# Reading a minibinder's interface with a DUF3168 domain-containing protein

The starting design is a 66-residue minibinder whose second and third helices lie against its target, a DUF3168 domain-containing protein. All structures and binding changes described here are computed predictions, not observations.

Target sequence: MSIYLDNNRKWHTAQWVRSQLLACEELQELVGDKIYPVIAPEETAGDYIIVYRSAYGRDRDKSGDTHSEAYVTVLCFSDDYDGSIELVKLVDAVLDGGRNDEVGKTMGWCETRATLDESEEGYSDGKFFQSLTFEIS

Starting design: PLSIEEMLAYAKKYPEFQYSADYYEEIYQMWLEMAAKGQSRSIIMYAYYYEELKEMVDYIKEAEAN

Co-folded model of the target and the binder:
């Protein structure tokens, strides 16, 4: 057991989320490998997904235990509004549906859980988007 | 101050940070490709990436010092 696992969550949770999405065949059929960390390349064609850590907090409870919370945001972009909805439904099903966490088990995070915190929709740069923010615990 | 390559090499010495270091290596490679094409988003990617990696390396150095 390593005392750094909770404190390392700041830097690995976005990639953990991204790896769960990359493992989904239904998403691969819609976006291919276009699930990008932080920013997509300019003029990326078609539908794509962005994943990034949007917030991180660490508190010490009254027992002295350190508690950390990471928030990861997933943005689903599509040329069509219905396309953005199709993407975000799959993202929600992958992350909030209790998927097996093989990467987390390898890293000692075998009880890692994504809980939907908020959602938003919009339009930017000629594409419709859906945004989901998950708390990773 | 350490370069991005030096910071990545530093973090990769520690098994606990290998997963995170590999992730930031991928971001660094993506930044290099965007910058080579003259894409303006490379500036934003670099600023975000450098700060994140520096924080991680500083955390490791603090843990080493006890």
């Amino acid at each position: 057991m390593s005392i750094y696992l909770d404190n390392n969550r700041k830097w690995h949770t976005a990639q953990w989320v991204r790896s769960q999405l990359l493992a989904c065949e239904e998403l691969q059929e819609l976006v291919g490998d276009k699930i990008y960390p932080v920013i997509a390349p300019e003029e990326t064609a078609g539908d794509y997904i962005i994943v990034y850590r949007s917030a991180y907090g660490r508190d010490r409870d009254k027992s002295g235990d350190t508690h950390s919370e990471a928030y990861v945001t997933v943005l689903c972009f599509s040329d069509d509004y219905d396309g953005s909805i199709e993407l975000v439904k799959l993202v929600d099903a992958v992350l909030d549906g209790g998927r097996n966490d093989e990467v987390g088990k390898t890293m000692g995070w075998c009880e890692t859980r994504a809980t939907l915190d908020e959602s938003e929709e919009g339009y930017s740069d000629g594409k419709f988007f859906q945004s989901l923010t998950f708390e990773i615990s | 101050p350490l370069s991005i390559e030096e910071m990545l090499a530093y973090a990769k010495k520690y098994p606990e940070f290998q997963y995170s270091a590999d992730y930031y290596e991928e971001i660094y490679q993506m930044w290099l490709e965007m910058a080579a094409k003259g894409q303006s988003r490379s500036i934003i990617m670099y600023a975000y990436y450098y700060e994140e990696l520096k924080e991680m390396v500083d955390y490791i150095k603090e843990a080493e010092a006890n």

The binder's Phe17, Ser20, Tyr24, Met56 and Tyr59 gather around Trp11 in a target loop, while its Tyr19 rests against target Gln15 and Trp16. Further along, the binder's Ile27, Met30, Gln39, Arg41 and Met45 cover the target stretch from Tyr36 to Glu42.

Each step makes substitutions in the binder and compares the result with the parent, the best design so far.

## Step 1

Problem: Is the variant with Ser20 to Met, Ile44 to Lys and Met45 to Glu predicted to bind more strongly?

Solution: No, it appears to bind far more weakly, and the parent stays. The variant cannot be placed reliably. In the parent, Ser20 in helix 2 hydrogen-bonds to the backbone of target Trp11, while in helix 3 Ile44 grazes target Ile39 and Met45 lies against target Val38 and Ile39. Crowding at the first site or charge at the second could be responsible.

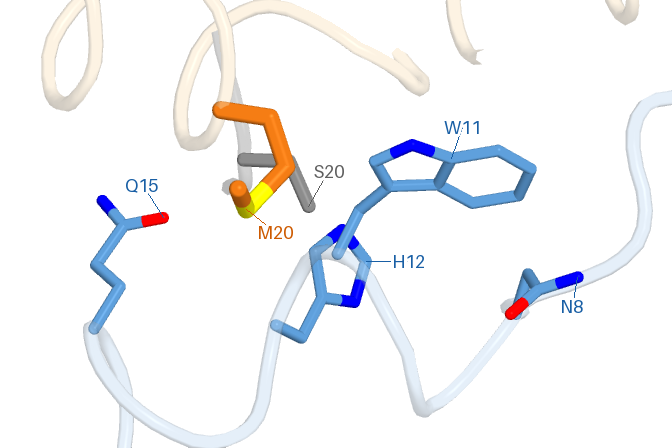
Ser20 to Met near target Trp11 and His12, with the old side chain gray, the new one orange and target residues blue. The close-ups each come from a single predicted structure, whose polar contacts are dashed; the text goes by what most predictions agree on, which may be fewer bonds.

## Step 2

Problem: What is the predicted effect on binding of Ile27 to Val, Met30 to Asp and Met56 to Ile?

Solution: Negative, so the parent stays. Val27 still meets target Pro37, and Ile56 still meets target Trp11. In helix 2, however, Met30 covers target Tyr36, Pro37, Ala40 and Pro41, whereas Asp30 only brushes that Pro37. A short acid probably suits this nonpolar surface poorly, though the binder's Tyr19 also loses hydrogen bonds.

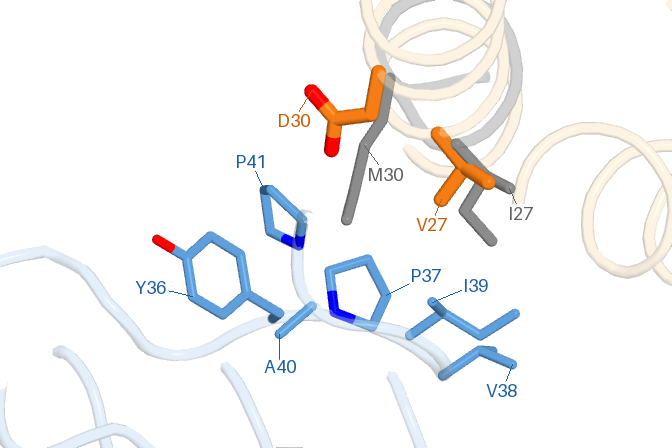
Met30 to Asp and Ile27 to Val beside target Tyr36 through Pro41.

## Step 3

Problem: The Phe17 to Asn variant and the parent are predicted to bind about equally. True or false?

Solution: False; the variant is predicted to bind better and becomes the parent. Phe17, in the loop before helix 2, leans on target Asn8 and Trp11, while Asn17 only skims target Tyr4, Leu5 and Asp6. The binder's Glu16 loses its backbone hydrogen bond to target Asn8, but Ser20 gains hydrogen bonds to target Asp6. The smaller residue may let the target loop settle against this serine.

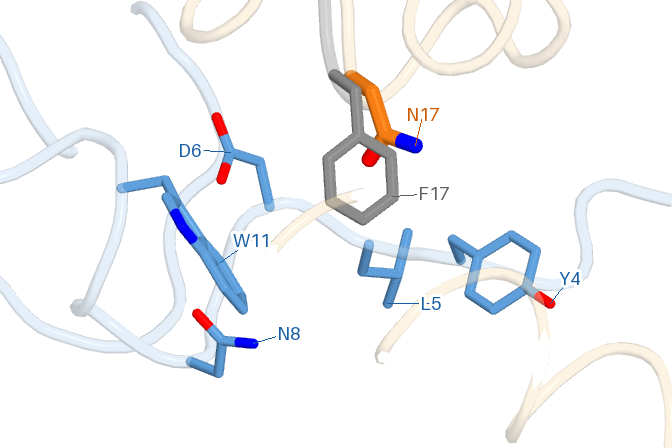
Phe17 to Asn near target Asp6, Asn8 and Trp11.

## Step 4

Problem: Would you expect tighter or looser binding with Tyr14 to Ser, Gln39 to Leu and Arg41 to Glu?

Solution: Far looser, by prediction, so none is kept. No dependable arrangement of the complex emerges. The parent's loop residues Tyr14 and Gln39 touch target Ile3 and Glu42 respectively. Its Arg41, in helix 3, hydrogen-bonds to the target backbone at Ala40 and Pro41 and pairs with target Asp125. Reversing that charge near target acids is a plausible contributor.

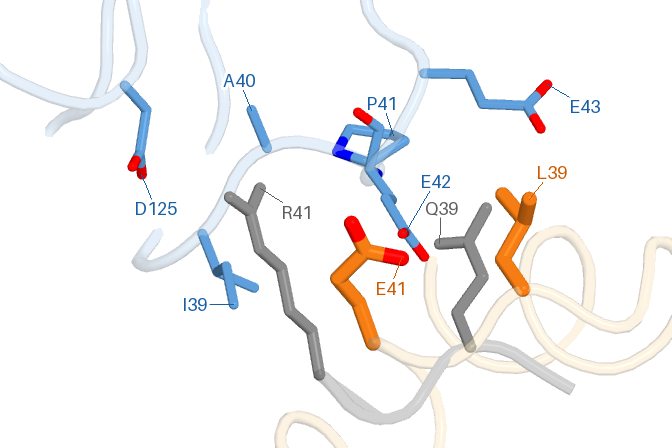
Arg41 to Glu and Gln39 to Leu near target Pro41, Glu42 and Asp125.

## Step 5

Problem: Does Ile60 to Leu strengthen the binder's modelled hold?

Solution: No, predicted binding weakens, and Ile60 stays. Neither side chain steadily touches the target from this helix 3 position. Elsewhere, the binder's Ser20 loses its hydrogen bonds to target Asp6, and Met45 gains contact with target Val38. The effect may be indirect, since contacts at the substituted position do not explain it.

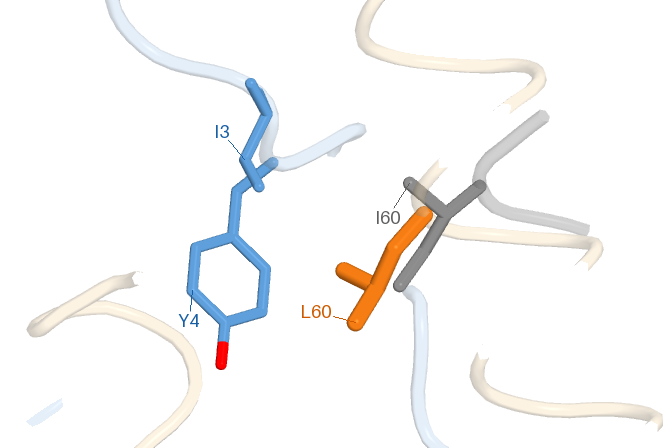
Ile60 to Leu with target Ile3 and Tyr4.

## Step 6

Problem: Is the Glu55 to Val variant predicted to bind more strongly?

Solution: No, it appears to bind far more weakly, so Glu55 stays. In the parent, this helix 3 residue forms a salt bridge with target Lys10 and rests on target Trp11. The variant's placement is too uncertain to read. Valine cannot pair with lysine and favors helices less than glutamate does, and either could matter.

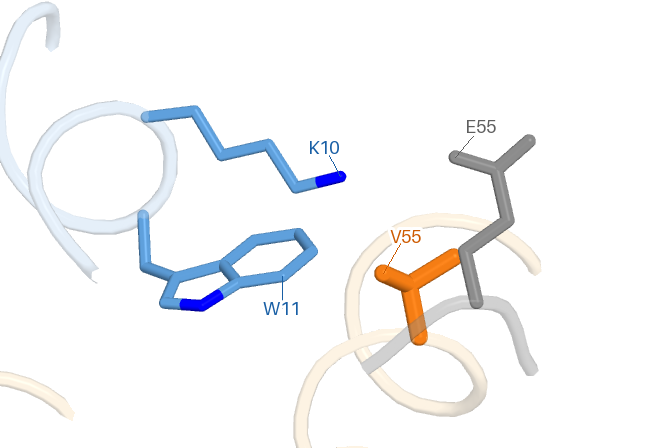
Glu55 to Val beside target Lys10 and Trp11.

## Step 7

Problem: What is the computed effect on binding of Pro1 to Gly, Tyr14 to Ser and Met45 to Glu?

Solution: Strongly negative, and the parent stands. The variant yields no trustworthy complex. In the parent, Pro1 has no steady partner, Tyr14 touches target Ile3, and Met45 touches target Ile39. Replacing methionine with an acid beside an isoleucine looks costly, but as in step 1 it is not tested alone.

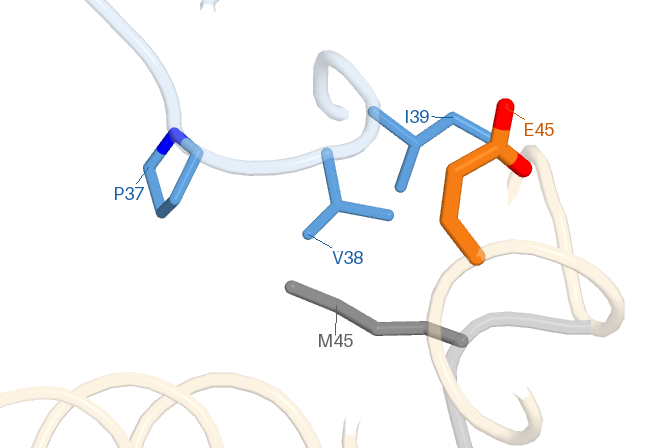
Met45 to Glu, laid onto the parent's pose, beside target Pro37, Val38 and Ile39.

## Step 8

Problem: Tyr24 to Leu, Ile27 to Leu and Arg41 to Lys leave predicted binding about equal. True or false?

Solution: False; predicted binding is far worse, and all three are dropped. The new contacts cannot be assigned with confidence. In the parent's helix 2, Tyr24 meets target Trp11 and Ile27 meets target Pro37, and leucine changes the shape of both. Lysine keeps Arg41's charge but lacks its broad hydrogen-bonding group. Mild-looking substitutions may thus spoil a close fit.

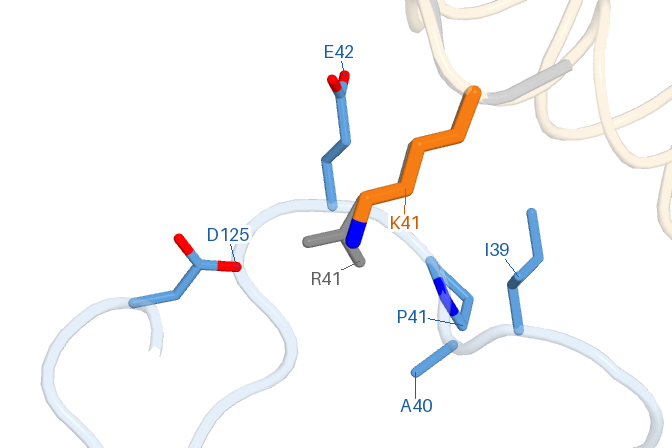
Arg41 to Lys near target Ala40, Glu42 and Asp125.

## Step 9

Problem: Can you tell me whether Tyr19 to Phe, Ser20 to Ala and Tyr49 to Val tighten or loosen predicted binding?

Solution: They are predicted to tighten it, giving a new parent. In helix 2, Phe19 keeps the tyrosine's contacts with target His12 and Gln15 and trades target Trp109 for Trp16, Val103 and Met107. Ala20 gives up serine's hydrogen bonds and nestles against target Trp11 and His12. Position 49 makes no steady contact either way. Shedding hydroxyls may suit this largely nonpolar surface, though no single substitution can take the credit.

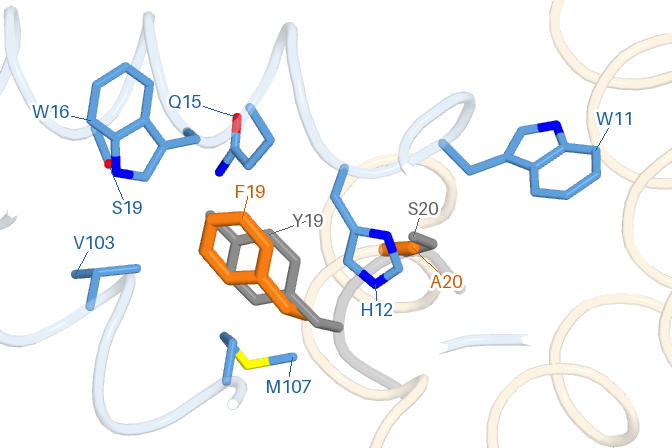
Tyr19 to Phe and Ser20 to Ala among target Trp11, His12, Trp16 and Met107.

## Step 10

Problem: Do Asn17 to Phe, Met34 to Tyr and Tyr59 to Phe strengthen the modelled grip?

Solution: Yes, predicted binding strengthens, and this becomes the parent. Position 17 moves from target Leu5 to Trp11, and Phe59 in helix 3 keeps target Trp11 while adding Asn8. In helix 2, Tyr34 settles on target Pro41, which Met34 only grazes, and the binder's Trp31 gains target Ile39 and Ala40. Notice that step 3 is reversed. Perhaps asparagine's advantage depends on Ser20, which is now gone.

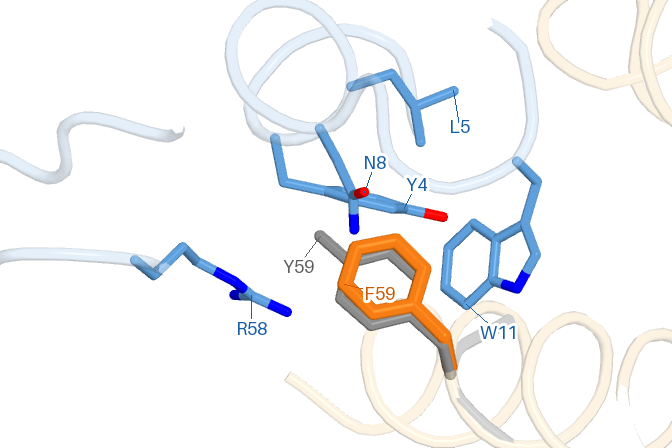
Tyr59 to Phe near target Asn8 and Trp11.

## Step 11

Problem: Is the Phe17 to Trp variant predicted to bind more strongly?

Solution: No, it appears to bind far more weakly, and Phe17 stays. The larger ring keeps target Trp11 and also reaches target Asn8 and His12. These added contacts do not explain the drop, although tryptophan may be too bulky to sit comfortably between the two loops.

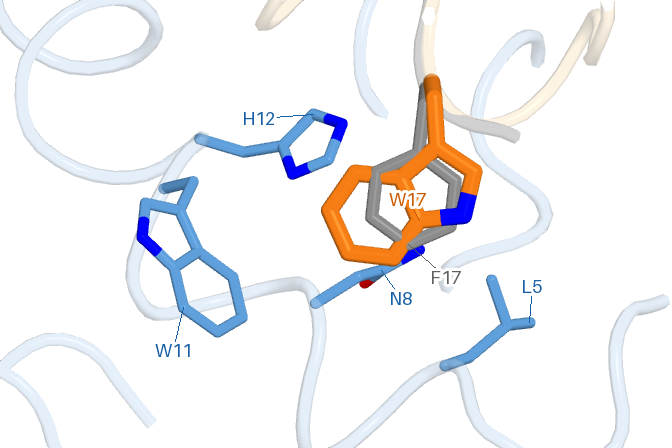
Phe17 to Trp among target Asn8, Trp11 and His12.

## Step 12

Problem: What is the predicted effect on binding of Glu16 to Asp, Phe19 to Asp and Glu52 to Asn?

Solution: Negative, so the parent remains. The binder shifts, and Asp16 in the loop hydrogen-bonds to target Ser2 and Ile3 instead of His12. Asp19 loses the ring's contacts with target Trp16, Val103 and Met107. Asn52 in helix 3 turns a salt bridge with target Arg53 into a hydrogen bond. The new polar contacts apparently fail to repay these losses.

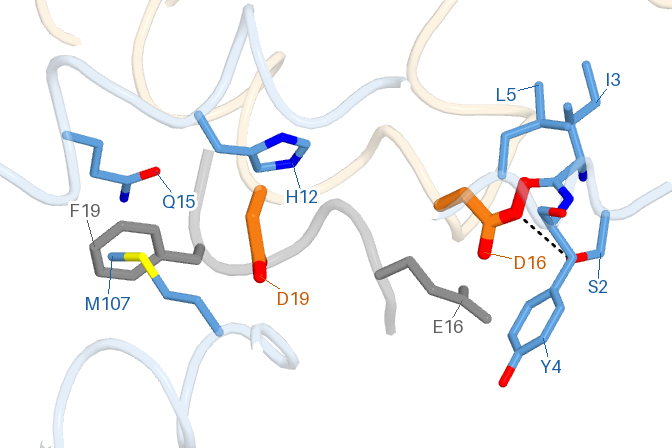
Glu16 to Asp and Phe19 to Asp near target Ser2, Ile3, His12 and Gln15.

## Step 13

Problem: With Phe19 to Met, Gln39 to Met and Glu64 to Met, predicted binding matches the parent's. True or false?

Solution: False; the variant is predicted to bind far worse and is set aside. Met19 touches target Met107 and makes a backbone hydrogen bond to target Gln15, but loses target His12, Trp16 and Val103. Met39 lacks glutamine's hydrogen bond to the backbone of target Glu42. Met64 newly reaches target Met1, seemingly too little compensation.

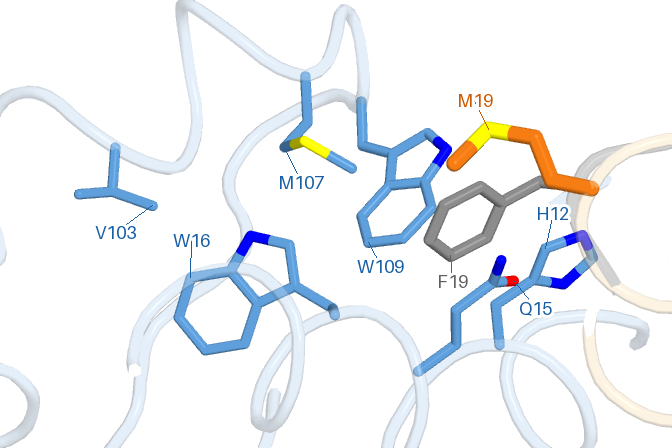
Phe19 to Met among target Gln15, Trp16, Val103 and Met107.

## Step 14

Problem: Would you expect tighter or looser binding with Met7 to Arg, Tyr34 to Met and Phe59 to Tyr?

Solution: Neither; predicted binding is about the same, and the parent stays. Position 7 in helix 1 remains without a steady partner, and either ring at 59 meets target Asn8 and Trp11. Met34 only skims target Pro41 and the binder's Trp31 loses its contacts, while Met30 regains target Tyr36. Gains and losses may balance, which suggests that Tyr34 and Phe59 are replaceable.

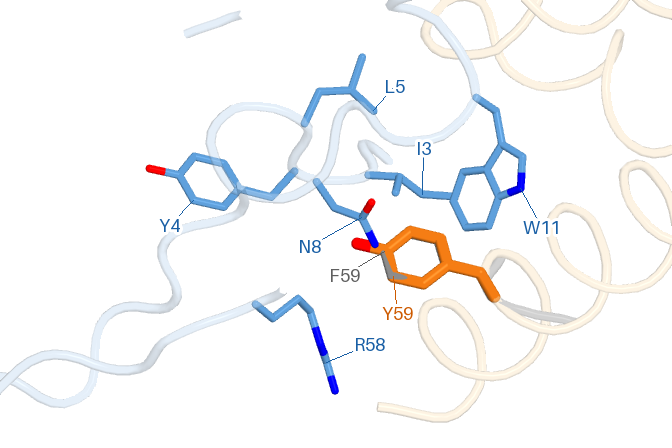
Phe59 to Tyr near target Asn8 and Trp11.

## Step 15

Problem: Do Ala11 to Val, Trp31 to Tyr and Ile44 to Lys strengthen the modelled hold?

Solution: No, predicted binding weakens, and none is kept. Trp31 in helix 2 spans target Ile39, Ala40 and Pro41, whereas Tyr31 makes no lasting contact. Position 11 stays off the interface, and Lys44 brings a charge close to target Ile39. Both the smaller ring and the charge could disfavor this nonpolar patch.

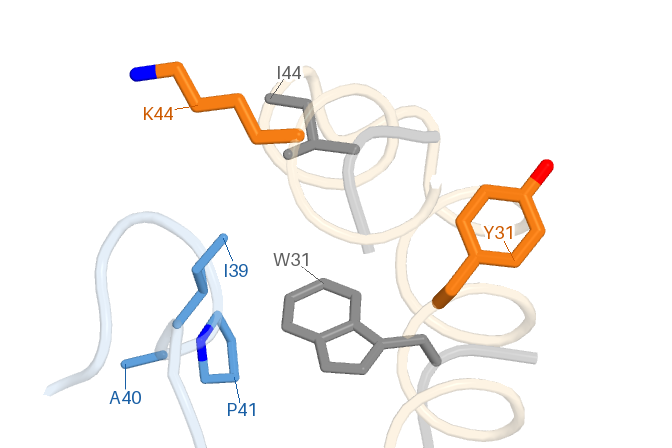
Trp31 to Tyr and Ile44 to Lys beside target Ile39, Ala40 and Pro41.

## Step 16

Problem: Is the variant with Tyr23 to Ser, Ile27 to Val and Glu55 to Ala predicted to bind more strongly?

Solution: No, it appears to bind far more weakly, and the parent stands. Ser23 in helix 2 keeps target Gln15 but loses target Pro37, which Val27 still touches. Ala55 keeps target Trp11 but cannot pair with target Lys10, and the binder's Trp31 also disengages. The missing salt bridge echoes step 6, though reduced packing may contribute too.

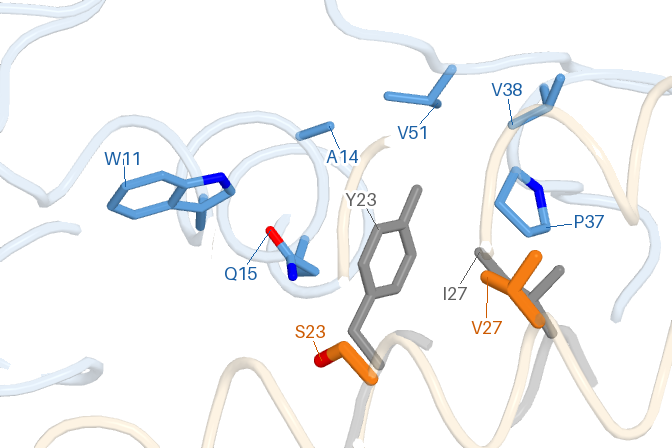
Tyr23 to Ser and Ile27 to Val near target Gln15 and Pro37.

## Step 17

Problem: What is the computed effect on binding of Tyr14 to Ser, Ala20 to Leu and Glu33 to Lys?

Solution: Strongly negative, so the parent remains. Ser14 merely brushes target Tyr4, and position 33 has no steady partner. Leu20 touches target Trp11 and His12 as alanine does, but neighboring Phe19 loses target Gln15 and Trp16. A large residue at 20 may wedge the surfaces apart, which would also fit step 1.

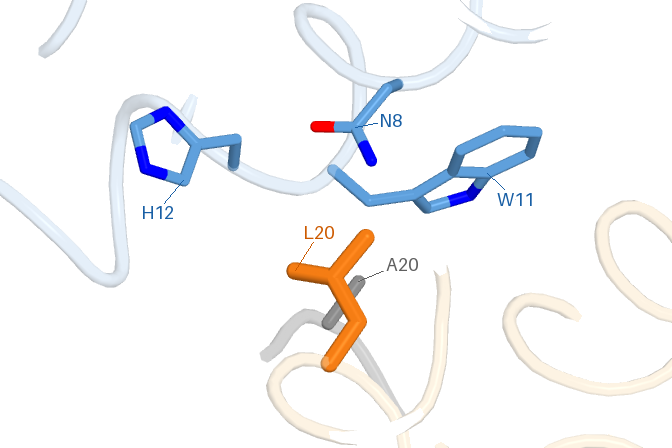
Ala20 to Leu beside target Asn8, Trp11 and His12.

## Step 18

Problem: Phe19 to Asp, Trp31 to Val and Gln39 to Ile leave predicted binding about equal. True or false?

Solution: False; predicted binding is far worse, and all three are dropped. Asp19 scarcely reaches target Gln15, Val31 only grazes target Ile39, and the isoleucine at binder position 39 loses the hydrogen bond to target Glu42's backbone. Removing both rings probably strips nonpolar packing from separate parts of the interface at once.

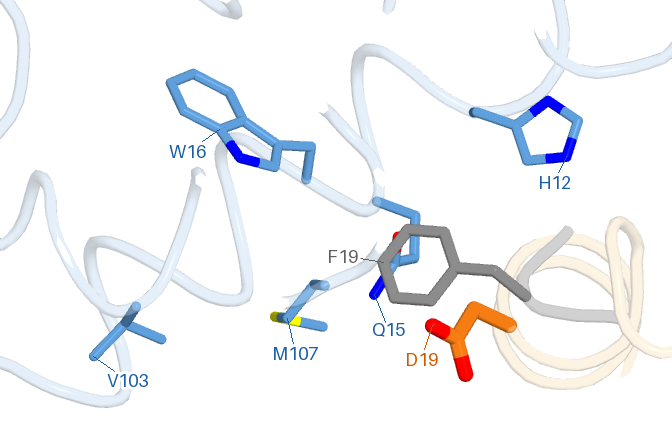
Phe19 to Asp near target Gln15, Trp16, Val103 and Met107.

## Step 19

Problem: Can you tell me whether Glu16 to Leu, Ala63 to Phe and Glu64 to Phe tighten or loosen predicted binding?

Solution: They are predicted to loosen it greatly, so the parent stays. Leu16 retains the backbone hydrogen bond to target His12 but loses target Leu5. Late in helix 3, contact with target Tyr4 passes from position 63 to 64, and the binder's distant Trp31 lets go of the target. These changes do not clearly explain so large a drop.

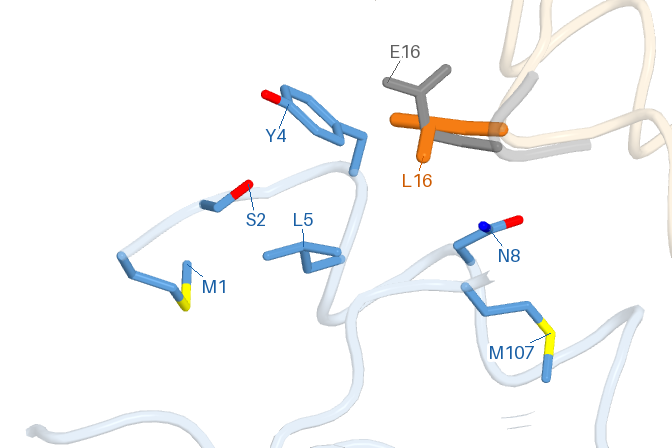
Glu16 to Leu near target Tyr4, Leu5 and Asn8.

## What this target wants from a binder

The best design is the variant from step 10, predicted to bind far better than the start, with a confidently modelled interface. It carries Tyr19 to Phe, Ser20 to Ala, Met34 to Tyr, Tyr49 to Val and Tyr59 to Phe.

Final design: PLSIEEMLAYAKKYPEFQFAADYYEEIYQMWLEYAAKGQSRSIIMYAYVYEELKEMVDFIKEAEAN

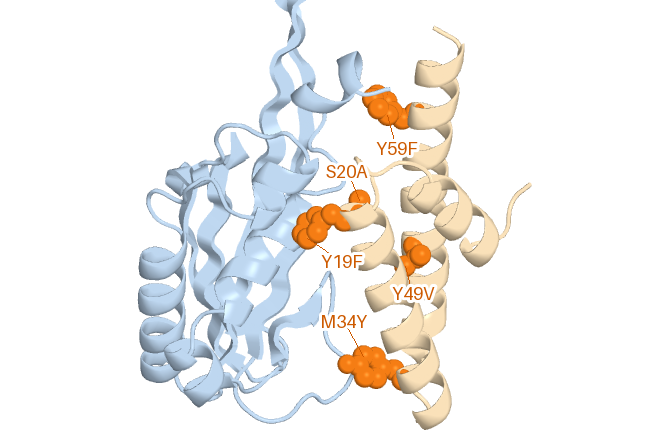
The whole final complex, with the target pale blue, the binder pale orange and side chains that differ from the start as orange spheres.

The predictions favor a snug, largely nonpolar collar around target Trp11, built from the binder's Phe17, Ala20, Tyr24, Met56 and Phe59, with a small residue at 20 and either phenylalanine or tyrosine at 59. Next to it, they favor phenylalanine at 19, facing target Trp16, Val103 and Met107.

Along target Pro37 to Pro41, they favor aromatic and nonpolar side chains such as the binder's Tyr23, Ile27, Met30, Trp31 and Met45, with Gln39 and Arg41 hydrogen-bonding to the target backbone. The binder's Glu55 pairs with target Lys10, while its Glu26 and Glu52 meet target Arg18 and Arg53.

Single substitutions argue against tryptophan at binder position 17, valine at 55 and leucine at 60. Less directly, since the evidence comes from grouped substitutions, the predictions disfavor bulk at 20, lost or smaller rings at 19, 23 and 31, charges at 30, 44 and 45, and replacing Arg41.